A nanobody against Fusarium cofilin

An aspartate in an acidic loop is the landmark of this site on cofilin, an actin-binding protein, here from the Fusarium oxysporum species complex. Three side chains of the starting nanobody gather around it. All structures and outcomes below are computed, and none has been confirmed by experiment.

Target: MASSITVSPDCSTAYTQLKDDKKYTYIIYRIVGKEIVTGETSEDGQWEDLQENLHKKGPAFAVYDFGESYGHKIAFISWTPGDTTARTKMIYGSVRDTVRHSLDNFSLHINAYDAGDIDKGGVLRLLD

Starting nanobody: EVQLVESGGGLVQAGGSLGLSCSASGLTISDYSMGWYRQAPGKQREFVARILRDGSTVYADTVKGRFTISRDNAKNTVYLQMNSLKPEDTAVYYCSSNRRNEPEYWGQGTLVTVSS

The predicted pose of the binder on its target:
Amino acid sequence: MASSITVSPDCSTAYTQLKDDKKYTYIIYRIVGKEIVTGETSEDGQWEDLQENLHKKGPAFAVYDFGESYGHKIAFISWTPGDTTARTKMIYGSVRDTVRHSLDNFSLHINAYDAGDIDKGGVLRLLD
Amino acid sequence: EVQLVESGGGLVQAGGSLGLSCSASGLTISDYSMGWYRQAPGKQREFVARILRDGSTVYADTVKGRFTISRDNAKNTVYLQMNSLKPEDTAVYYCSSNRRNEPEYWGQGTLVTVSS
């Protein structure tokens, strides 16, 4: 399963634009067929905007840059909400480390299953 | 220089409606994401609504379905239409402009009081 799902090169390109160029505030990645692809990006979304996208569109990986006030610390989020099937949770779980390692340099890793796991106050408390 | 000026606050009965305006000078609002926040006495400032540069909107759960953020780029003005108001909505409402994903400028605020 994991060996048959590949990370599209556009995922690393988009991440570089977030991390190095500061073009994006967040990126959402999704499994489409046998490939992990860049799904949605935002140039000016904040945590609440990311939360809304994750809640509306279901399972995803995401990266978020907390901005200058937090030293541009970046979170990696694996989002598999409670209404996600066991099969889909397993698939996302099986490729999570591959995706995370292909992007690298995260200050925070969040495995999130419900709204409480992506609560803004709770997440901000975890930043160093 | 940059100024954000809120107006439209006042006293309103529960269940009523009120429209807030935020007039901007010194910046072009179409280049920024614009937001509304509120602060009740003794509480922390909390997010209410945001409109992004592409026109997409997001709301706090406590106001979804009741409040609508919009903007008129020609008037350089952001609006917050507040319907079905509750006493819990009583607060000073602040307009913000955001550089990338951080608030940069704030207005002075406008008081909204919702009586029961």
């Amino acid at each position: 399963m994991a060996s048959s799902i590949t990370v599209s090169p556009d995922c690393s390109t988009a991440y570089t634009q977030l991390k190095d160029d500061k073009k994006y505030t967040y990126i959402i990645y999704r499994i489409v067929g046998k490939e992990i692809v860049t799904g949605e990006t935002s140039e000016d979304g904040q945590w609440e905007d990311l939360q809304e996208n994750l809640h509306k569109k279901g399972p995803a990986f995401a990266v978020y840059d907390f901005g200058e006030s937090y030293g541009h610390k970046i979170a990696f989020i694996s989002w598999t909400p409670g209404d996600t099937t066991a099969r889909t949770k397993m698939i996302y779980g099986s490729v999570r480390d591959t995706v995370r390692h292909s992007l690298d340099n995260f200050s925070l890793h969040i495995n999130a299953y419900d709204a409480g796991d992506i609560d803004k106050g709770g997440v901000l408390r975890l930043l160093d | 220089e940059v100024q954000l000026v809120e107006s439209g606050g006042g006293l309103v009965q529960a269940g009523g409606s009120l429209g807030l305006s935020c007039s901007a000078s010194g910046l072009t609002i179409s280049d920024y994401s614009m937001g509304w926040y509120r602060q009740a006495p003794g509480k922390q400032r909390e997010f209410v609504a945001r409109i992004l540069r592409d026109g997409s909107t997001v709301y706090a759960d406590t106001v979804k379905g009741r409040f609508t953020i919009s903007r008129d780029n020609a008037k350089n003005t952001v609006y917050l239409q507040m319907n079905s108001l509750k006493p819990e909505d009583t607060a000073v409402y602040y307009c913000s402009s955001n550089r990338r994903n951080e608030p940069e400028y704030w207005g002075q605020g406008t008081l909204v009081t919702v009586s029961s």

Numbering runs sequentially along each chain, with no antibody scheme. Each variant makes one replacement in the current lead, initially the starting nanobody.

Does Glu102Arg hurt binding? The binder's Glu102, in CDR3, lies against the target's Gly67, Glu68 and Ser69, hydrogen-bonding to the backbone of the latter two and to the serine side chain.

Prediction: Yes, badly. No reliable binding pose emerges. The loop probably needs glutamate's hydrogen-bond acceptors, where arginine offers donors.

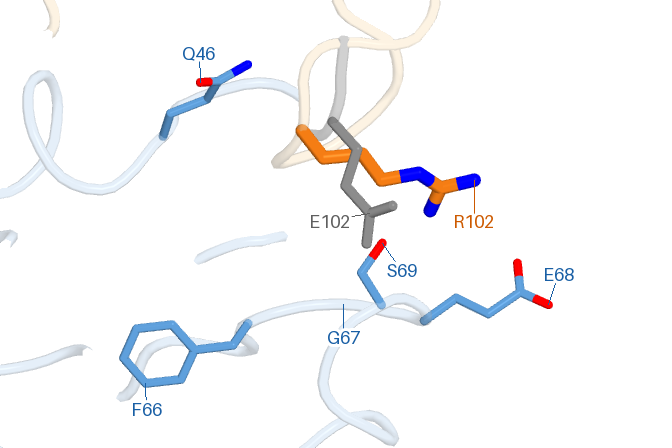
Glu102Arg beside target Gly67, Glu68 and Ser69, with the old side chain gray, the new one orange and target residues blue. In every panel, a dashed line is a polar contact in that particular model; the discussion ignores those that don't recur across predictions.

What is the verdict on Ser33His? This CDR1 serine rests against the target's Asp44, the landmark aspartate.

Prediction: Highly detrimental. The complex becomes uncertain, perhaps because a ring is too bulky for the serine's space.

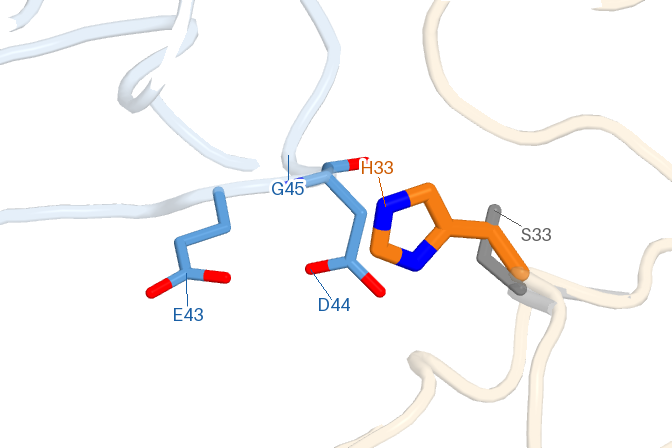
Ser33His with target Glu43, Asp44 and Gly45.

Does Arg50His enhance affinity? In CDR2, Arg50 packs against and hydrogen-bonds to the target's Gln46, and forms salt bridges with its Glu48 and Asp49.

Prediction: No, affinity is greatly diminished. The nanobody cannot be placed with confidence. Shorter and mostly neutral, histidine probably cannot serve both acids.

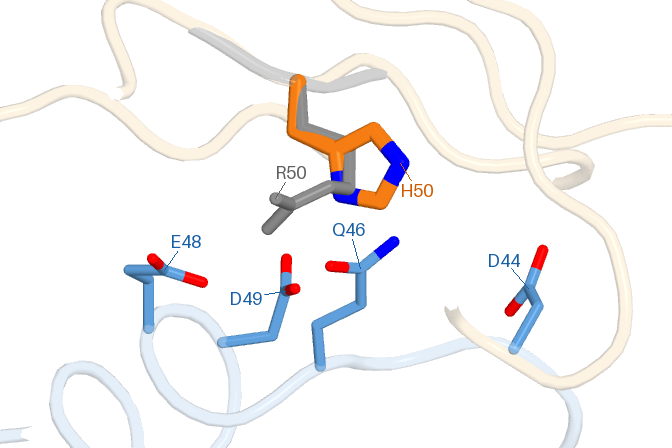
Arg50His with target Gln46, Glu48 and Asp49.

Does Arg100Trp hurt binding? Arg100 of CDR3 hydrogen-bonds to the target backbone at Lys22 and Tyr24, touches Lys22 and Thr25, and pairs with Asp65.

Prediction: Yes, severely. No dependable arrangement appears. Tryptophan has no charge and only one side-chain donor, so it likely cannot sustain this network.

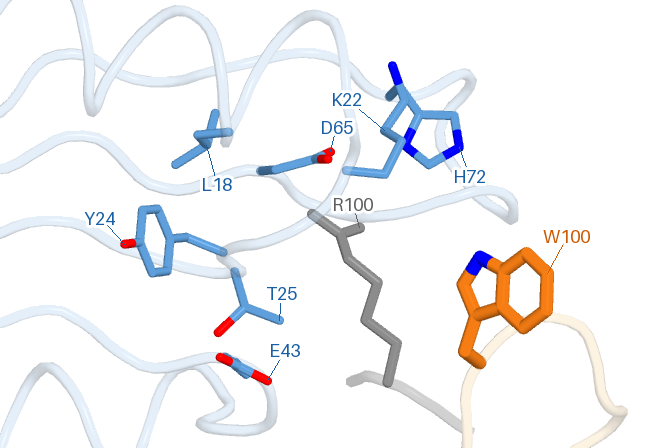
Arg100Trp with target Lys22, Tyr24, Thr25 and Asp65.

What is the verdict on Pro103Leu? This CDR3 proline only grazes the target's Gln46.

Prediction: Strongly detrimental. The binding mode is left unresolved. So faint a contact does not explain this, but proline's rigidity may position the neighboring binder residues.

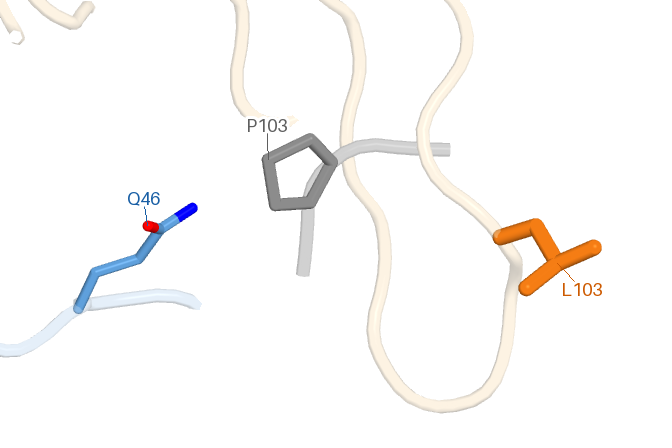
Pro103Leu near target Gln46.

Does Arg53Lys enhance affinity? Arg53 in CDR2 forms salt bridges with the target's Glu43 and Asp44, and meets Asp44 through packing and a backbone hydrogen bond too.

Prediction: Yes, affinity is enhanced, and this variant becomes the current lead. Lysine gives up the Asp44 salt bridge but keeps the other interactions. Its positive charge still suits the acidic loop, though the contacts do not explain the gain.

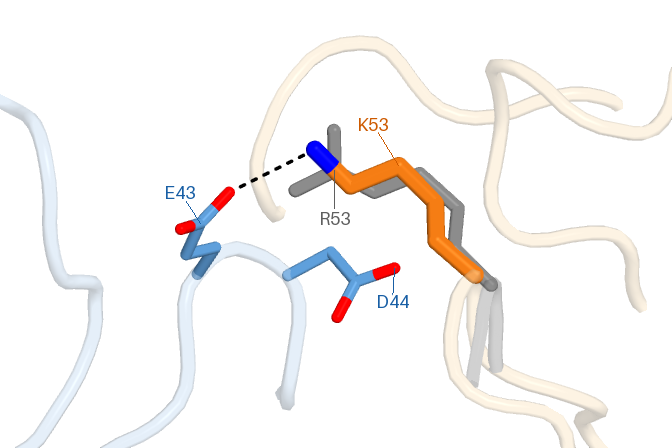
Arg53Lys with target Glu43 and Asp44.

Does Val58His hurt binding? In the current lead, this CDR2 valine sits against Asp49 and Glu52 on a target helix.

Prediction: Yes, it hurts, so valine stays. Histidine keeps both contacts and hydrogen-bonds to Glu52, as does the binder's Tyr59 through a backbone bond. The binder's Arg50 gains packing against target Asp49, but its Leu52 loses contact there, and its Glu102 stops packing against target Ser69. The larger ring may shift the fit enough to outweigh the added bonds.

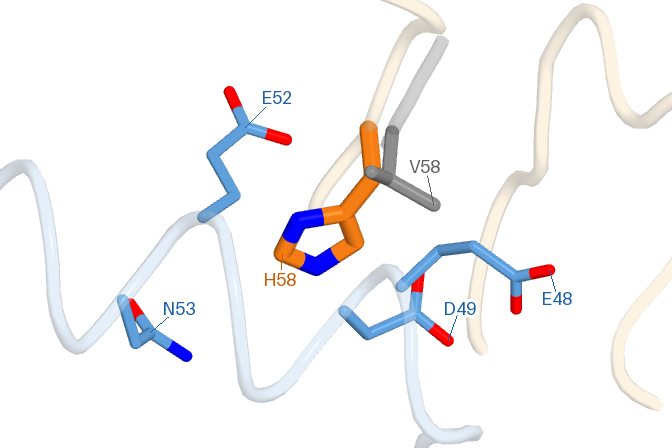
Val58His with target Glu48, Asp49 and Glu52.

What is the verdict on Leu52Val? The binder's Leu52, in CDR2, nestles against the target's Asp44, Gly45 and Asp49.

Prediction: Very detrimental. No convincing complex forms. Valine may be too short to span both loop and helix.

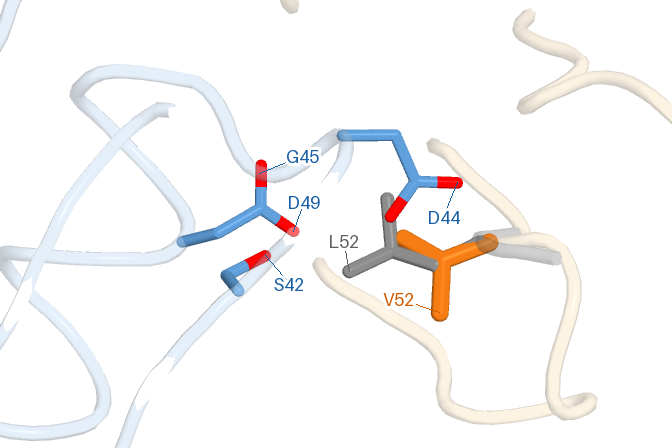
Leu52Val with target Asp44, Gly45 and Asp49.

Does Leu52Ile enhance affinity? It replaces the same leucine, which covers target Asp44, Gly45 and Asp49, with its isomer.

Prediction: No, affinity falls sharply. The pose is again unreliable. Isoleucine matches leucine's size but branches nearer the backbone, suggesting that shape matters as well as hydrophobicity.

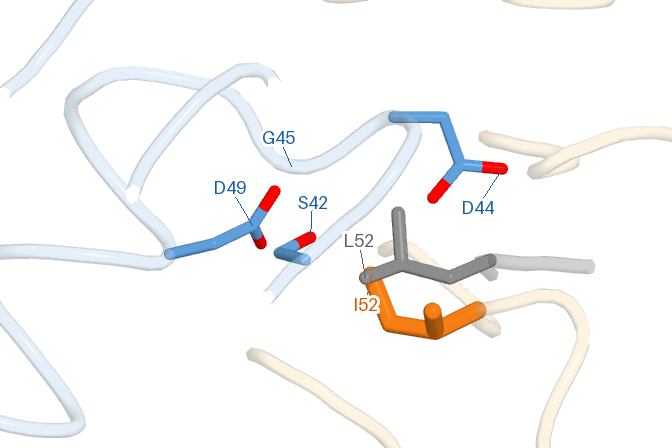
Leu52Ile with target Asp44, Gly45 and Asp49.

Does Glu102Tyr hurt binding? An aromatic side chain replaces the glutamate that hydrogen-bonds to the target's Glu68 and Ser69.

Prediction: Yes, greatly. The partners find no well-defined arrangement. One hydroxyl on a bulky ring probably cannot stand in for two carboxylate oxygens.

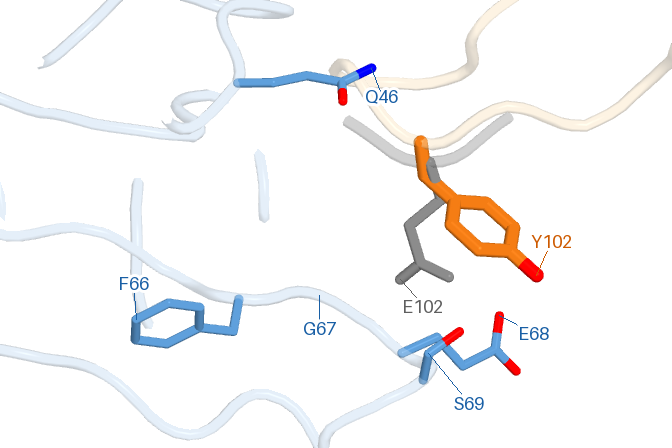
Glu102Tyr with target Gly67, Glu68 and Ser69.

What is the verdict on Pro103Thr? In the current lead, this proline makes no consistent contact with the target.

Prediction: Deeply detrimental. The nanobody's placement becomes doubtful. Polar threonine fares like hydrophobic leucine, which suggests that proline's hold on the CDR3 backbone is what counts.

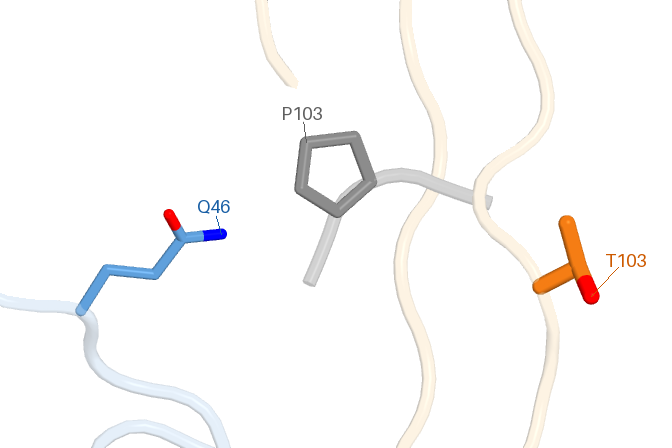
Pro103Thr near target Gln46.

Does Glu102Thr enhance affinity? Here a small polar residue replaces the glutamate lying along target Gly67, Glu68 and Ser69.

Prediction: No, affinity is much diminished. No trustworthy pose results. Together with arginine and tyrosine, threonine suggests that this loop needs a carboxylate with glutamate's reach.

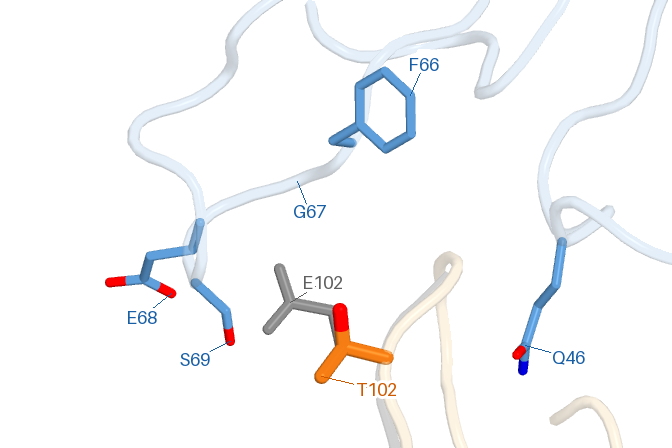
Glu102Thr with target Gly67, Glu68 and Ser69.

Does Val58Thr hurt binding? The valine against target Asp49 and Glu52 trades one methyl group for a hydroxyl.

Prediction: No, it helps, and this variant becomes the current lead, with Lys53 carried forward. Threonine packs against target Glu48 and Asp49 and hydrogen-bonds to Asp49, though it no longer touches Glu52, and the binder's Glu102 loses contact with target Gly67. The likely advantage is a donor for the acidic helix without histidine's bulk.

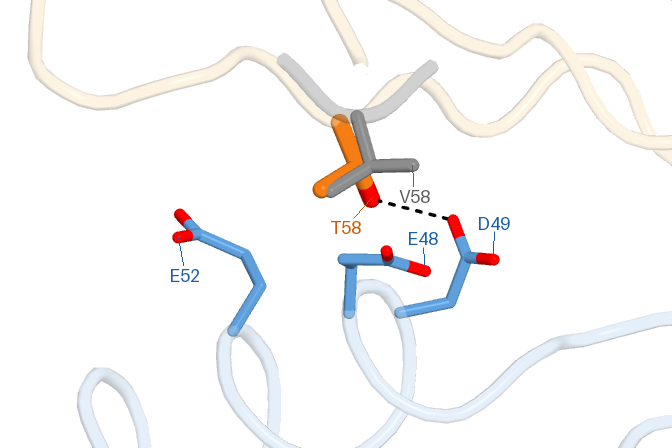
Val58Thr with target Glu48, Asp49 and Glu52.

What is the verdict on Leu52Glu? An acid replaces the binder leucine that contacts target Asp44, Gly45 and Asp49.

Prediction: Severely detrimental. No credible binding mode remains. Besides losing leucine's fit, glutamate probably repels the two aspartates.

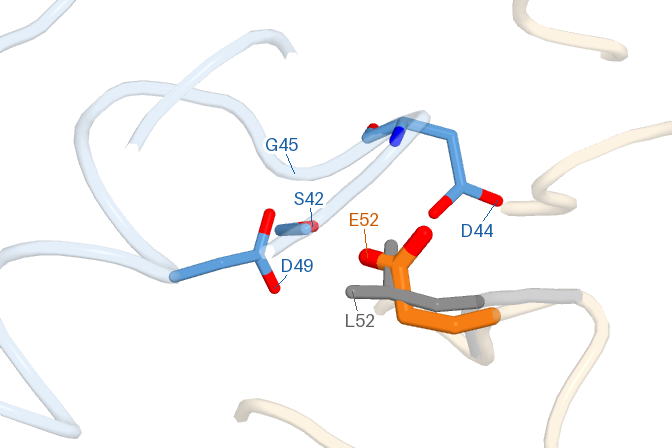
Leu52Glu with target Asp44, Gly45 and Asp49.

Does Leu52Asn enhance affinity? The leucine facing target Asp44, Gly45 and Asp49 gives way to a polar residue with similar branching.

Prediction: No, affinity drops steeply. Asparagine only brushes the two aspartates. The binder's Asn101 gains a backbone hydrogen bond with target Gln46, but its Ser33 leaves target Asp44 and its Lys53 loses the salt bridge to target Glu43. Leucine's shape and nonpolar surface both seem necessary to seat this region.

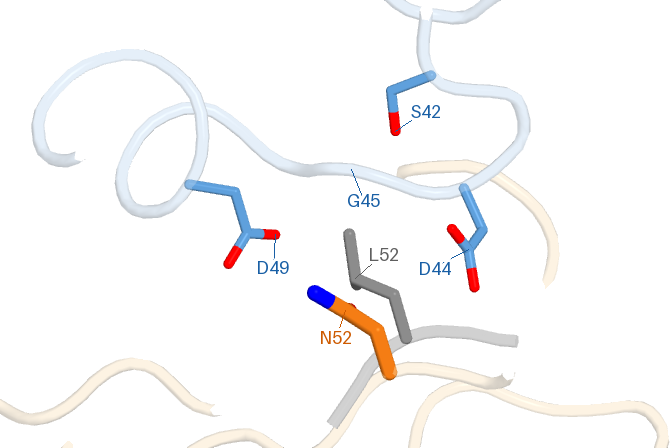
Leu52Asn with target Asp44, Gly45 and Asp49.

The best design overall combines Arg53Lys and Val58Thr. It has a confidently modelled interface and is predicted to bind far better than the starting nanobody.

Final nanobody: EVQLVESGGGLVQAGGSLGLSCSASGLTISDYSMGWYRQAPGKQREFVARILKDGSTTYADTVKGRFTISRDNAKNTVYLQMNSLKPEDTAVYYCSSNRRNEPEYWGQGTLVTVSS

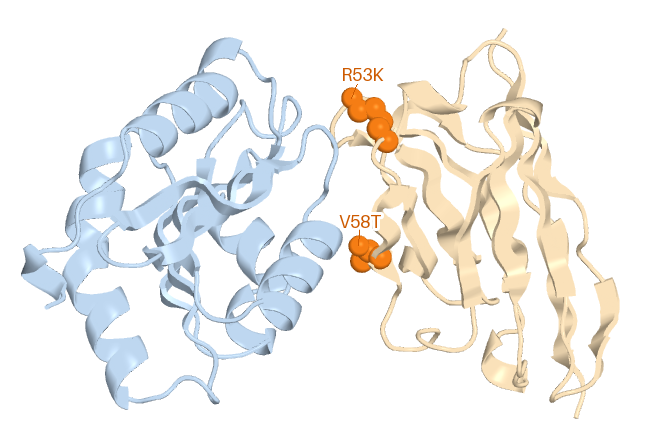
The final complex, with the target pale blue, the binder pale orange and the changed side chains, Lys53 and Thr58, as orange spheres.

What does this target want from a binder? The predictions favor positive charges and hydrogen-bond donors facing its acids: binder Arg50 for target Glu48 and Asp49, Lys53 for Glu43, Arg100 for Asp65 and nearby backbone, and compact Thr58 for Asp49. Against target Asp44 they favor small Ser33 and the particular shape of Leu52. In CDR3 they favor Glu102 for the target's Glu68 and Ser69, with Pro103 probably bracing the loop. The binder's Phe47, Lys64, Asn98 and Asn101 also make contacts but were not varied.

The predictions argue against histidine at binder positions 33, 50 and 58, tryptophan at 100, and every replacement tried for Leu52, Glu102 and Pro103. The modelled gains come from conservative CDR2 replacements that preserve either charge or shape.